# Shaping a minibinder against a Corynebacterium DUF5318 protein

The target is a DUF5318 domain-containing protein from an unclassified Corynebacterium, and the sequence here may be a single domain of it. Its site combines a helical surface rich in aromatic side chains with a neighboring strand and loop.

Target sequence: MATFSTPVSHMLQRAQALRGLKAGTRRQEELCDASFLLSTAAQFHGTQAGRTCPVCASDELKEVLWVHGEELGRASNTARTHEEILRMADAGAHFEVHTVEVCPACRWNHILVARSVGPDEKPK

The starting minibinder has 68 residues and meets the site with its second and third helices.

Starting sequence: SDEDESDEAFLKALRKFLELIMEQERRGGKKKKPSKEIEEAAMEALKEAEKAGKGKEIFDLIQRIFNQ

Computed backbone of the complex, before any changes:
Amino acid sequence: MATFSTPVSHMLQRAQALRGLKAGTRRQEELCDASFLLSTAAQFHGTQAGRTCPVCASDELKEVLWVHGEELGRASNTARTHEEILRMADAGAHFEVHTVEVCPACRWNHILVARSVGPDEKPK
Amino acid sequence: SDEDESDEAFLKALRKFLELIMEQERRGGKKKKPSKEIEEAAMEALKEAEKAGKGKEIFDLIQRIFNQ
């Protein structure tokens, strides 16, 4: 069974990015740069965030689970369901899972929480 | 006003997407970034797939294609 690490919050970095945008020290194009895959994952398969986009106020803000890791090979940098993540970890992969908020309307995106995941805590 | 029209729209959009992908690969673009035309066709296929209840399947296909 898969084991997740203690979550690492990125909410401070998120707040810093938004302050930079408000102050004019960060450009919107720099921050609203969600890739095609990330933005389409959010649009069609993201879960509702329950809050508005901090940049454009859209009510379409979503959360997605994004995976990254050398052991994932071609599956690295894709959006996955929780069940898929468990299966990938049960197959022996160690990788990172990011909970990412994404706005399909303006392409704002930011990591909220990062976790490492792997198969190594549960005996089977 | 018939749900067969939704399925036909999905199949048409999917065929267009796949034809554009195959054309890009014939031109030697196997590791090339997808063109904007290909991204637009993928989006159209996803929109129609959602209406037809196949959104997850088509998104997974697109992830496999684009992540190479």

Every structure and outcome here is a computer prediction, and none is measured in the laboratory. Each step applies one or more mutations to the running best, initially the starting design, and is judged against it.

## The Glu84 edge and the aromatic patch

What happens with Lys56→Arg, where the binder's helix 3 lysine forms a salt bridge with the target's Glu84? By the model, binding is about as likely as before, so the starting design stays. The arginine lies against the target's His45 instead, perhaps trading one contact for another of similar worth.

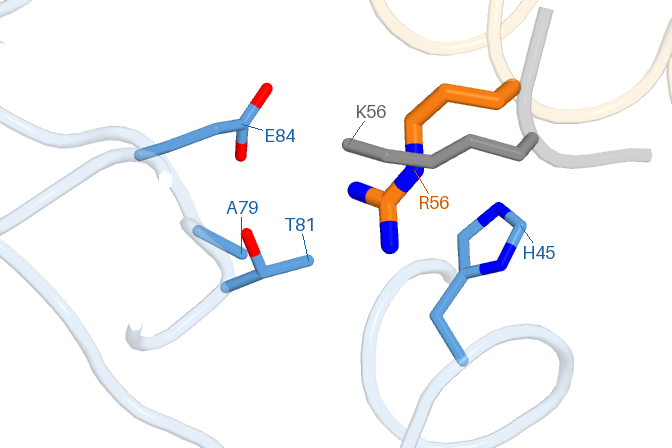
Lys56→Arg beside the target's His45, Ala79, Thr81 and Glu84, with the old side chain gray, the new one orange and target residues blue. Dashes in these pictures mark polar contacts in a single prediction; the description keeps to bonds found in a majority of the models.

The binder's Glu39, in helix 2, rests against the target's Phe36, so how does the hydrophobic mutation Glu39→Ile fare? It brings a large predicted loss, and the model cannot place the binder reliably. Glutamate may supply a useful charge or a flexible, unbranched stem, though its packing contact alone does not explain the result.

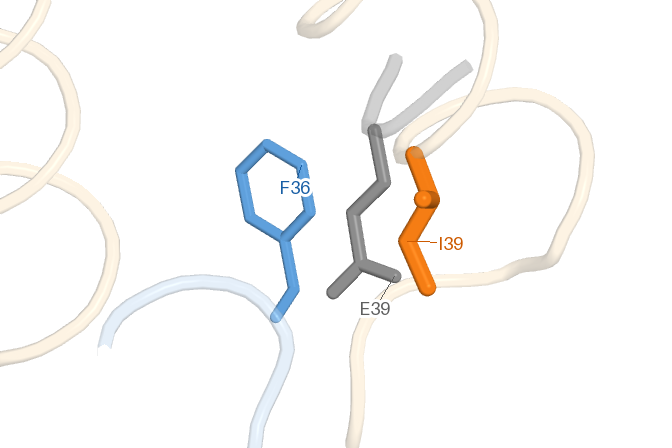
Glu39→Ile beside the target's Phe36.

Farther along helix 2, Glu50 touches the target's Phe44; what does reversing its charge with Glu50→Arg do? The design becomes far less likely to bind, by the model, and has no dependable docking position. Arginine can lie well against aromatic rings, so the trouble may be losing the acidic group.

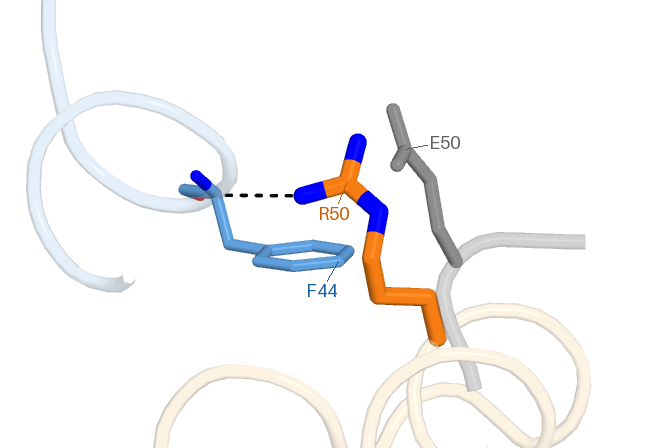
Glu50→Arg beside the target's Phe44.

## Helix 3 and its neighbors at the interface

What about Gly55→Ser, Lys56→Arg and Phe66→Trp together? Gly55 makes a backbone hydrogen bond to the target's His45, Lys56 pairs with Glu84, and Phe66 sits against the target's Phe36 and Leu37.

This step is a predicted gain and becomes the running best. Ser55 only grazes His45, Arg56 leans on it, and Trp66 keeps both hydrophobic partners. The larger ring may cover them better, and serine may steady the helix more than glycine. Arg56 alone made no difference, but neither of the other mutations can be singled out.

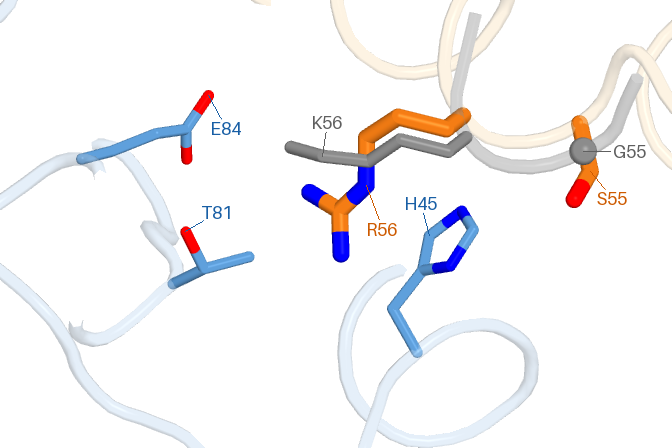
Lys56→Arg and Gly55→Ser near the target's His45, Thr81 and Glu84.

The binder's Phe59 nestles among the target's Thr40, Ala41, His45 and Ala79; what follows from Phe59→Ile? Predicted binding falls sharply, with no trustworthy arrangement of the two chains. Isoleucine is also hydrophobic, but it probably cannot fill this space as a broad, flat ring does.

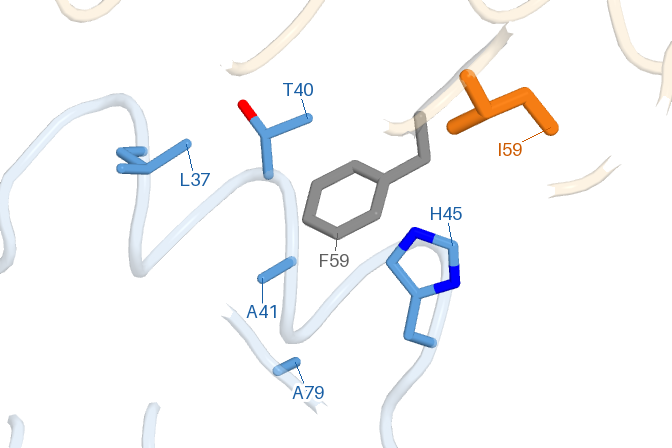
Phe59→Ile among the target's Leu37, Thr40, Ala41, His45 and Ala79.

How does the combination Glu39→Thr, Glu50→Val and Phe59→Met do, changing the residues against Phe36, Phe44 and the pocket around Ala41? The predicted loss is large, and the binder's placement becomes uncertain. All three positions already proved sensitive singly, so any of these mutations could be responsible.

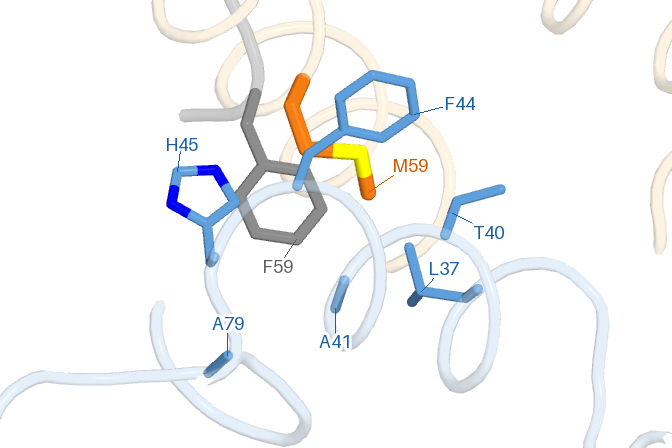
Phe59→Met among the target's Thr40, Ala41, Phe44, His45 and Ala79.

Now take Glu39→Val, at the Phe36 contact, with Gln68→Glu, at a terminal residue that only brushes the target's Arg74. Which way does the pair go? By the model, it is much less likely to bind, and no convincing complex emerges. Valine resembles the earlier isoleucine, which makes position 39 the natural suspect, although the new terminal charge cannot be cleared.

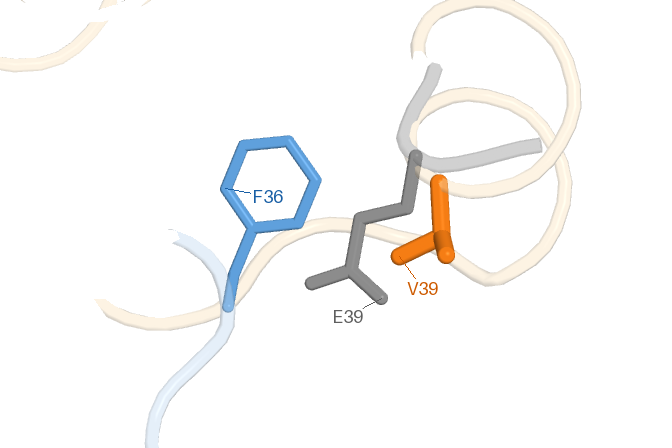
Glu39→Val beside the target's Phe36.

What comes of Glu39→Leu, Arg56→Glu and Asn67→Thr? Glu39 touches Phe36, Arg56 touches His45, and Asn67 hydrogen-bonds to the target's backbone at Arg74, Ser76 and Asn77. The result is a steep predicted loss, without a reliable binding geometry. Threonine may not reach those backbone groups, Glu56 could repel Glu84, and Glu39 is gone again; these possibilities cannot be separated.

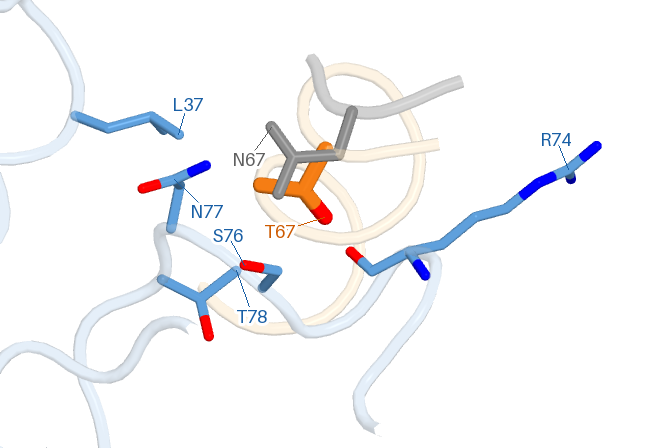
Asn67→Thr, overlaid on the earlier design's pose, near the target's Arg74, Ser76, Asn77 and Thr78.

## Helix 1 and the face of helix 2

The binder's Lys16, in helix 1, has no lasting contact with the target, so what does Lys16→Arg do? The design is more likely to bind, by the model, and takes over as the running best. Arg16 makes no steady contact either, so the interface does not explain the gain; an effect on the binder's own fold is possible.

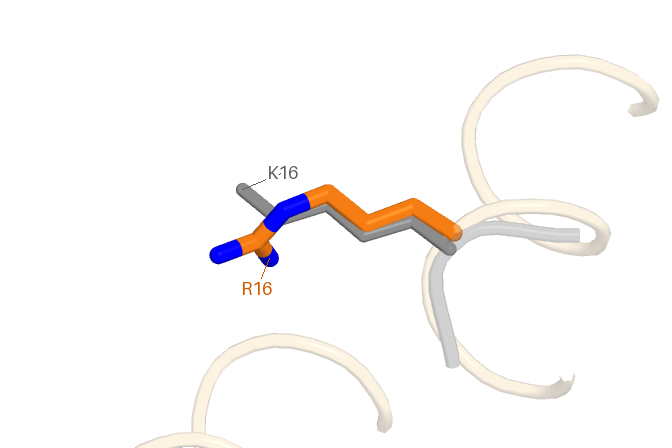
Lys16→Arg, with no target residue close enough to draw.

How do Glu39→Phe, Leu46→Met and Gln68→Asp fare together? The old residues lie against Phe36, against Thr40 and Phe44, and lightly against Arg74, respectively. The model predicts a heavy loss and cannot settle on a position for the binder. Offering Phe36 an aromatic partner does not sustain this combination, and removing Glu39 may again be the cost, though the other mutations could contribute.

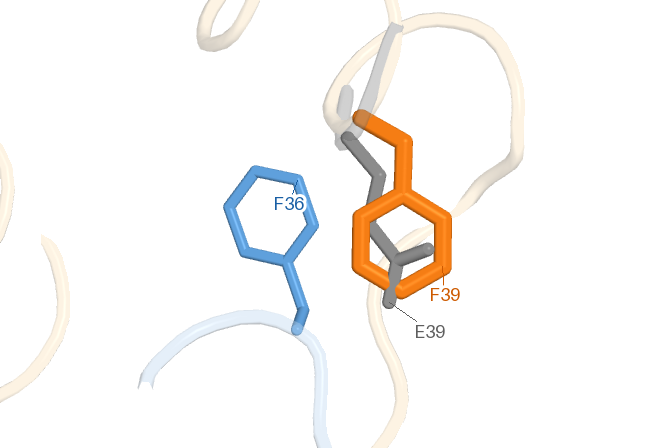
Glu39→Phe, overlaid on the earlier design's pose, beside the target's Phe36.

Both Met43 and Lys47 of the binder touch the target's Phe44; what happens with Met43→Leu and Lys47→Arg? A predicted gain makes this the running best. Leu43 now contacts Phe36 instead, Arg47 stays on Phe44, and the binder's Leu46 loses its contact with Thr40. Leucine may fit Phe36 snugly, while arginine's flat, charged end may suit the Phe44 ring, but the credit belongs to the pair.

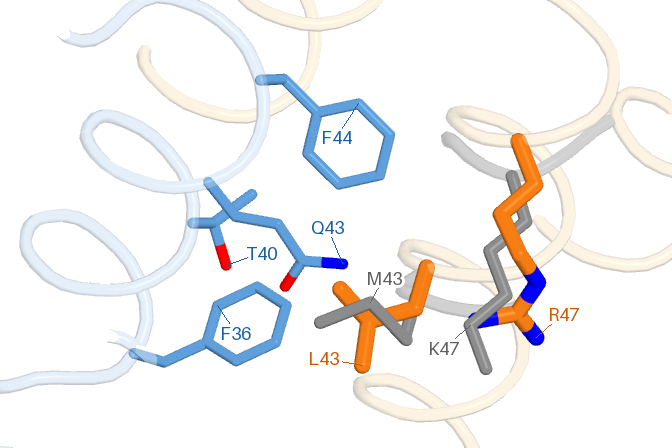
Met43→Leu and Lys47→Arg near the target's Phe36, Thr40, Gln43 and Phe44.

## The periphery and the His45 pocket

What is the effect of Lys31→Met, in a binder loop with no steady hold on the target? The prediction is essentially unchanged, and the running best stands. Methionine also makes no lasting contact, so this charge seems dispensable.

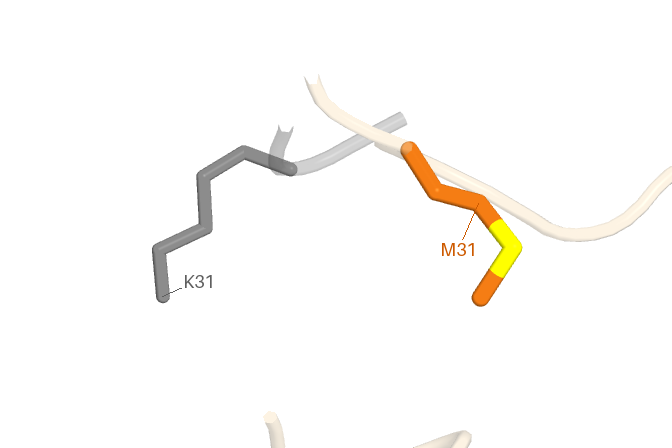
Lys31→Met, with no target residue near enough to show.

And if Lys31→Met comes with Ile21→Val, at a helix 1 position that likewise lacks a steady target contact? The model sees no real difference, and neither mutation is kept. Both new residues stay off the interface, and the slightly smaller side chain at 21 appears tolerated.

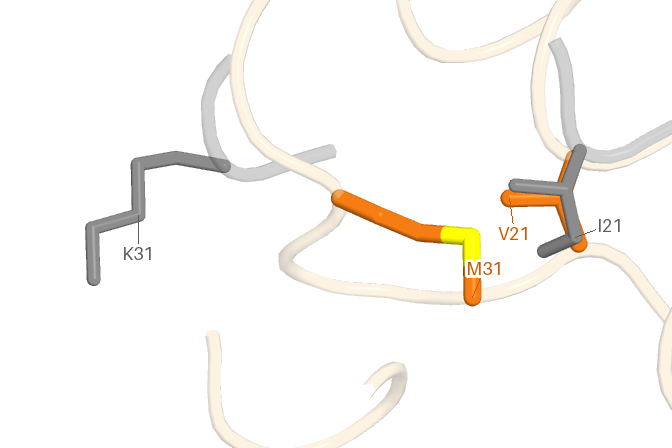
Ile21→Val and Lys31→Met, with no target residue close enough to draw.

Where do Glu39→Arg, Ser55→Tyr and Phe59→Leu lead? Glu39 rests on Phe36, Ser55 now shows a backbone hydrogen bond to His45, and Phe59 occupies its pocket. This design is far less likely to bind, by the model, and its docking is unresolved. Losing the glutamate or the ring could suffice, and tyrosine might crowd His45, so no single cause is established.

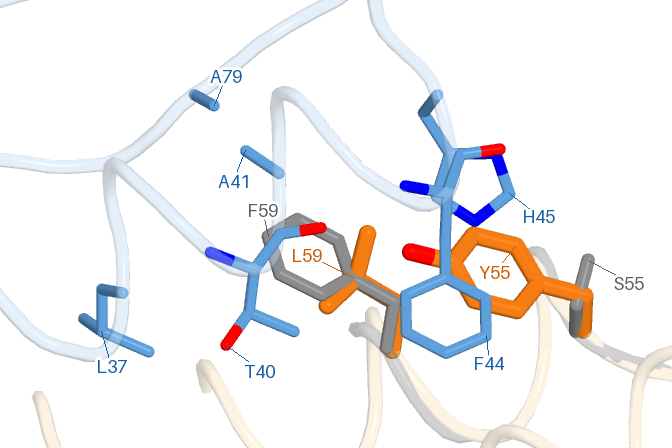
Phe59→Leu and Ser55→Tyr, overlaid on the earlier design's pose, near the target's Thr40, Ala41, Phe44, His45 and Ala79.

Glu48 lies in the binder's helix 2 without a steady target partner; what does neutralizing it with Glu48→Gln do? Predicted binding holds level, and the glutamate stays. Gln48 finds no lasting partner either, suggesting that this charge matters little.

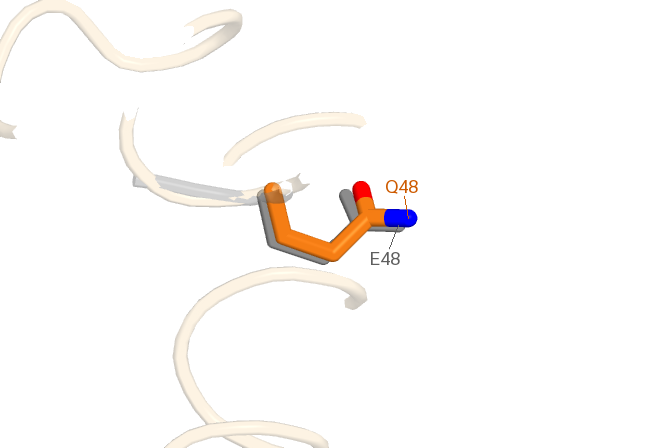
Glu48→Gln, with no target residue near enough to show.

What about Ser6→Ala, at a helix 1 residue with no regular target contact? There is neither predicted gain nor loss, so the running best is retained. Alanine generally favors helices, but it adds no steady contact and no evident benefit here.

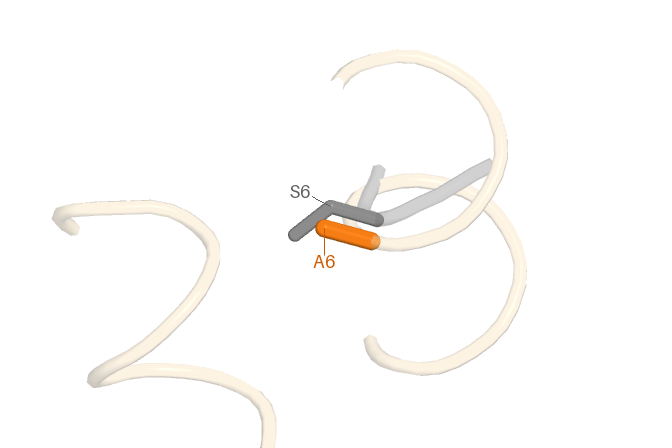
Ser6→Ala, with no target residue close enough to draw.

## The whole interface

The best design overall carries Lys16→Arg, Met43→Leu, Lys47→Arg, Gly55→Ser, Lys56→Arg and Phe66→Trp. By the model, it is far more likely to bind than the starting design, and its interface is predicted with confidence.

Final sequence: SDEDESDEAFLKALRRFLELIMEQERRGGKKKKPSKEIEEAALEALREAEKAGKSREIFDLIQRIWNQ

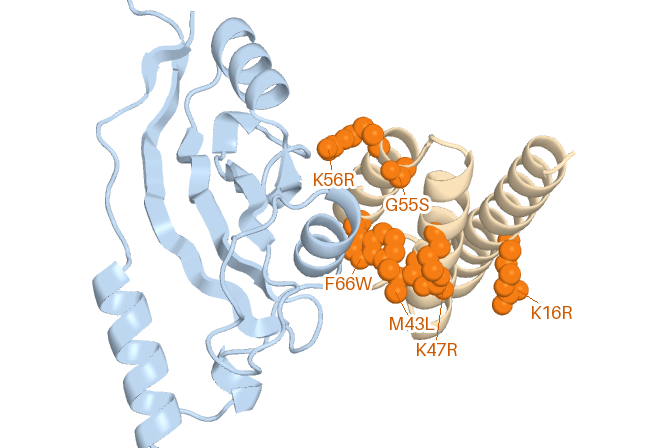
The final complex, with the target pale blue, the binder pale orange and side chains that differ from the start shown as orange spheres.

The predictions favor covering the target's aromatic patch: the binder's Glu39, Ala42, Leu43 and Trp66 meet Phe36, with Trp66 also reaching Leu37, while Leu46 and Arg47 meet Phe44. They also favor phenylalanine at binder position 59, among the target's Thr40, Ala41, His45 and Ala79.

Polar contacts border this core. The binder's small Ser55 makes a backbone hydrogen bond to His45, Gln63 lies against Thr78 and bonds to the Ala79 backbone, and Asn67 bonds to the backbone of Arg74 and Ser76. The binder's Asp60 remains near the like-charged Glu84, a possible strain that no step tests.

The predictions argue against replacing the binder's Glu39, Glu50 or Phe59, even though Glu50 is not among the final contacts. Every design that changes one suffers a large predicted loss, with one single mutation at each position showing this directly. They favor keeping the two acids and the ring, and give no support to adding hydrophobicity simply because an aromatic target residue is nearby.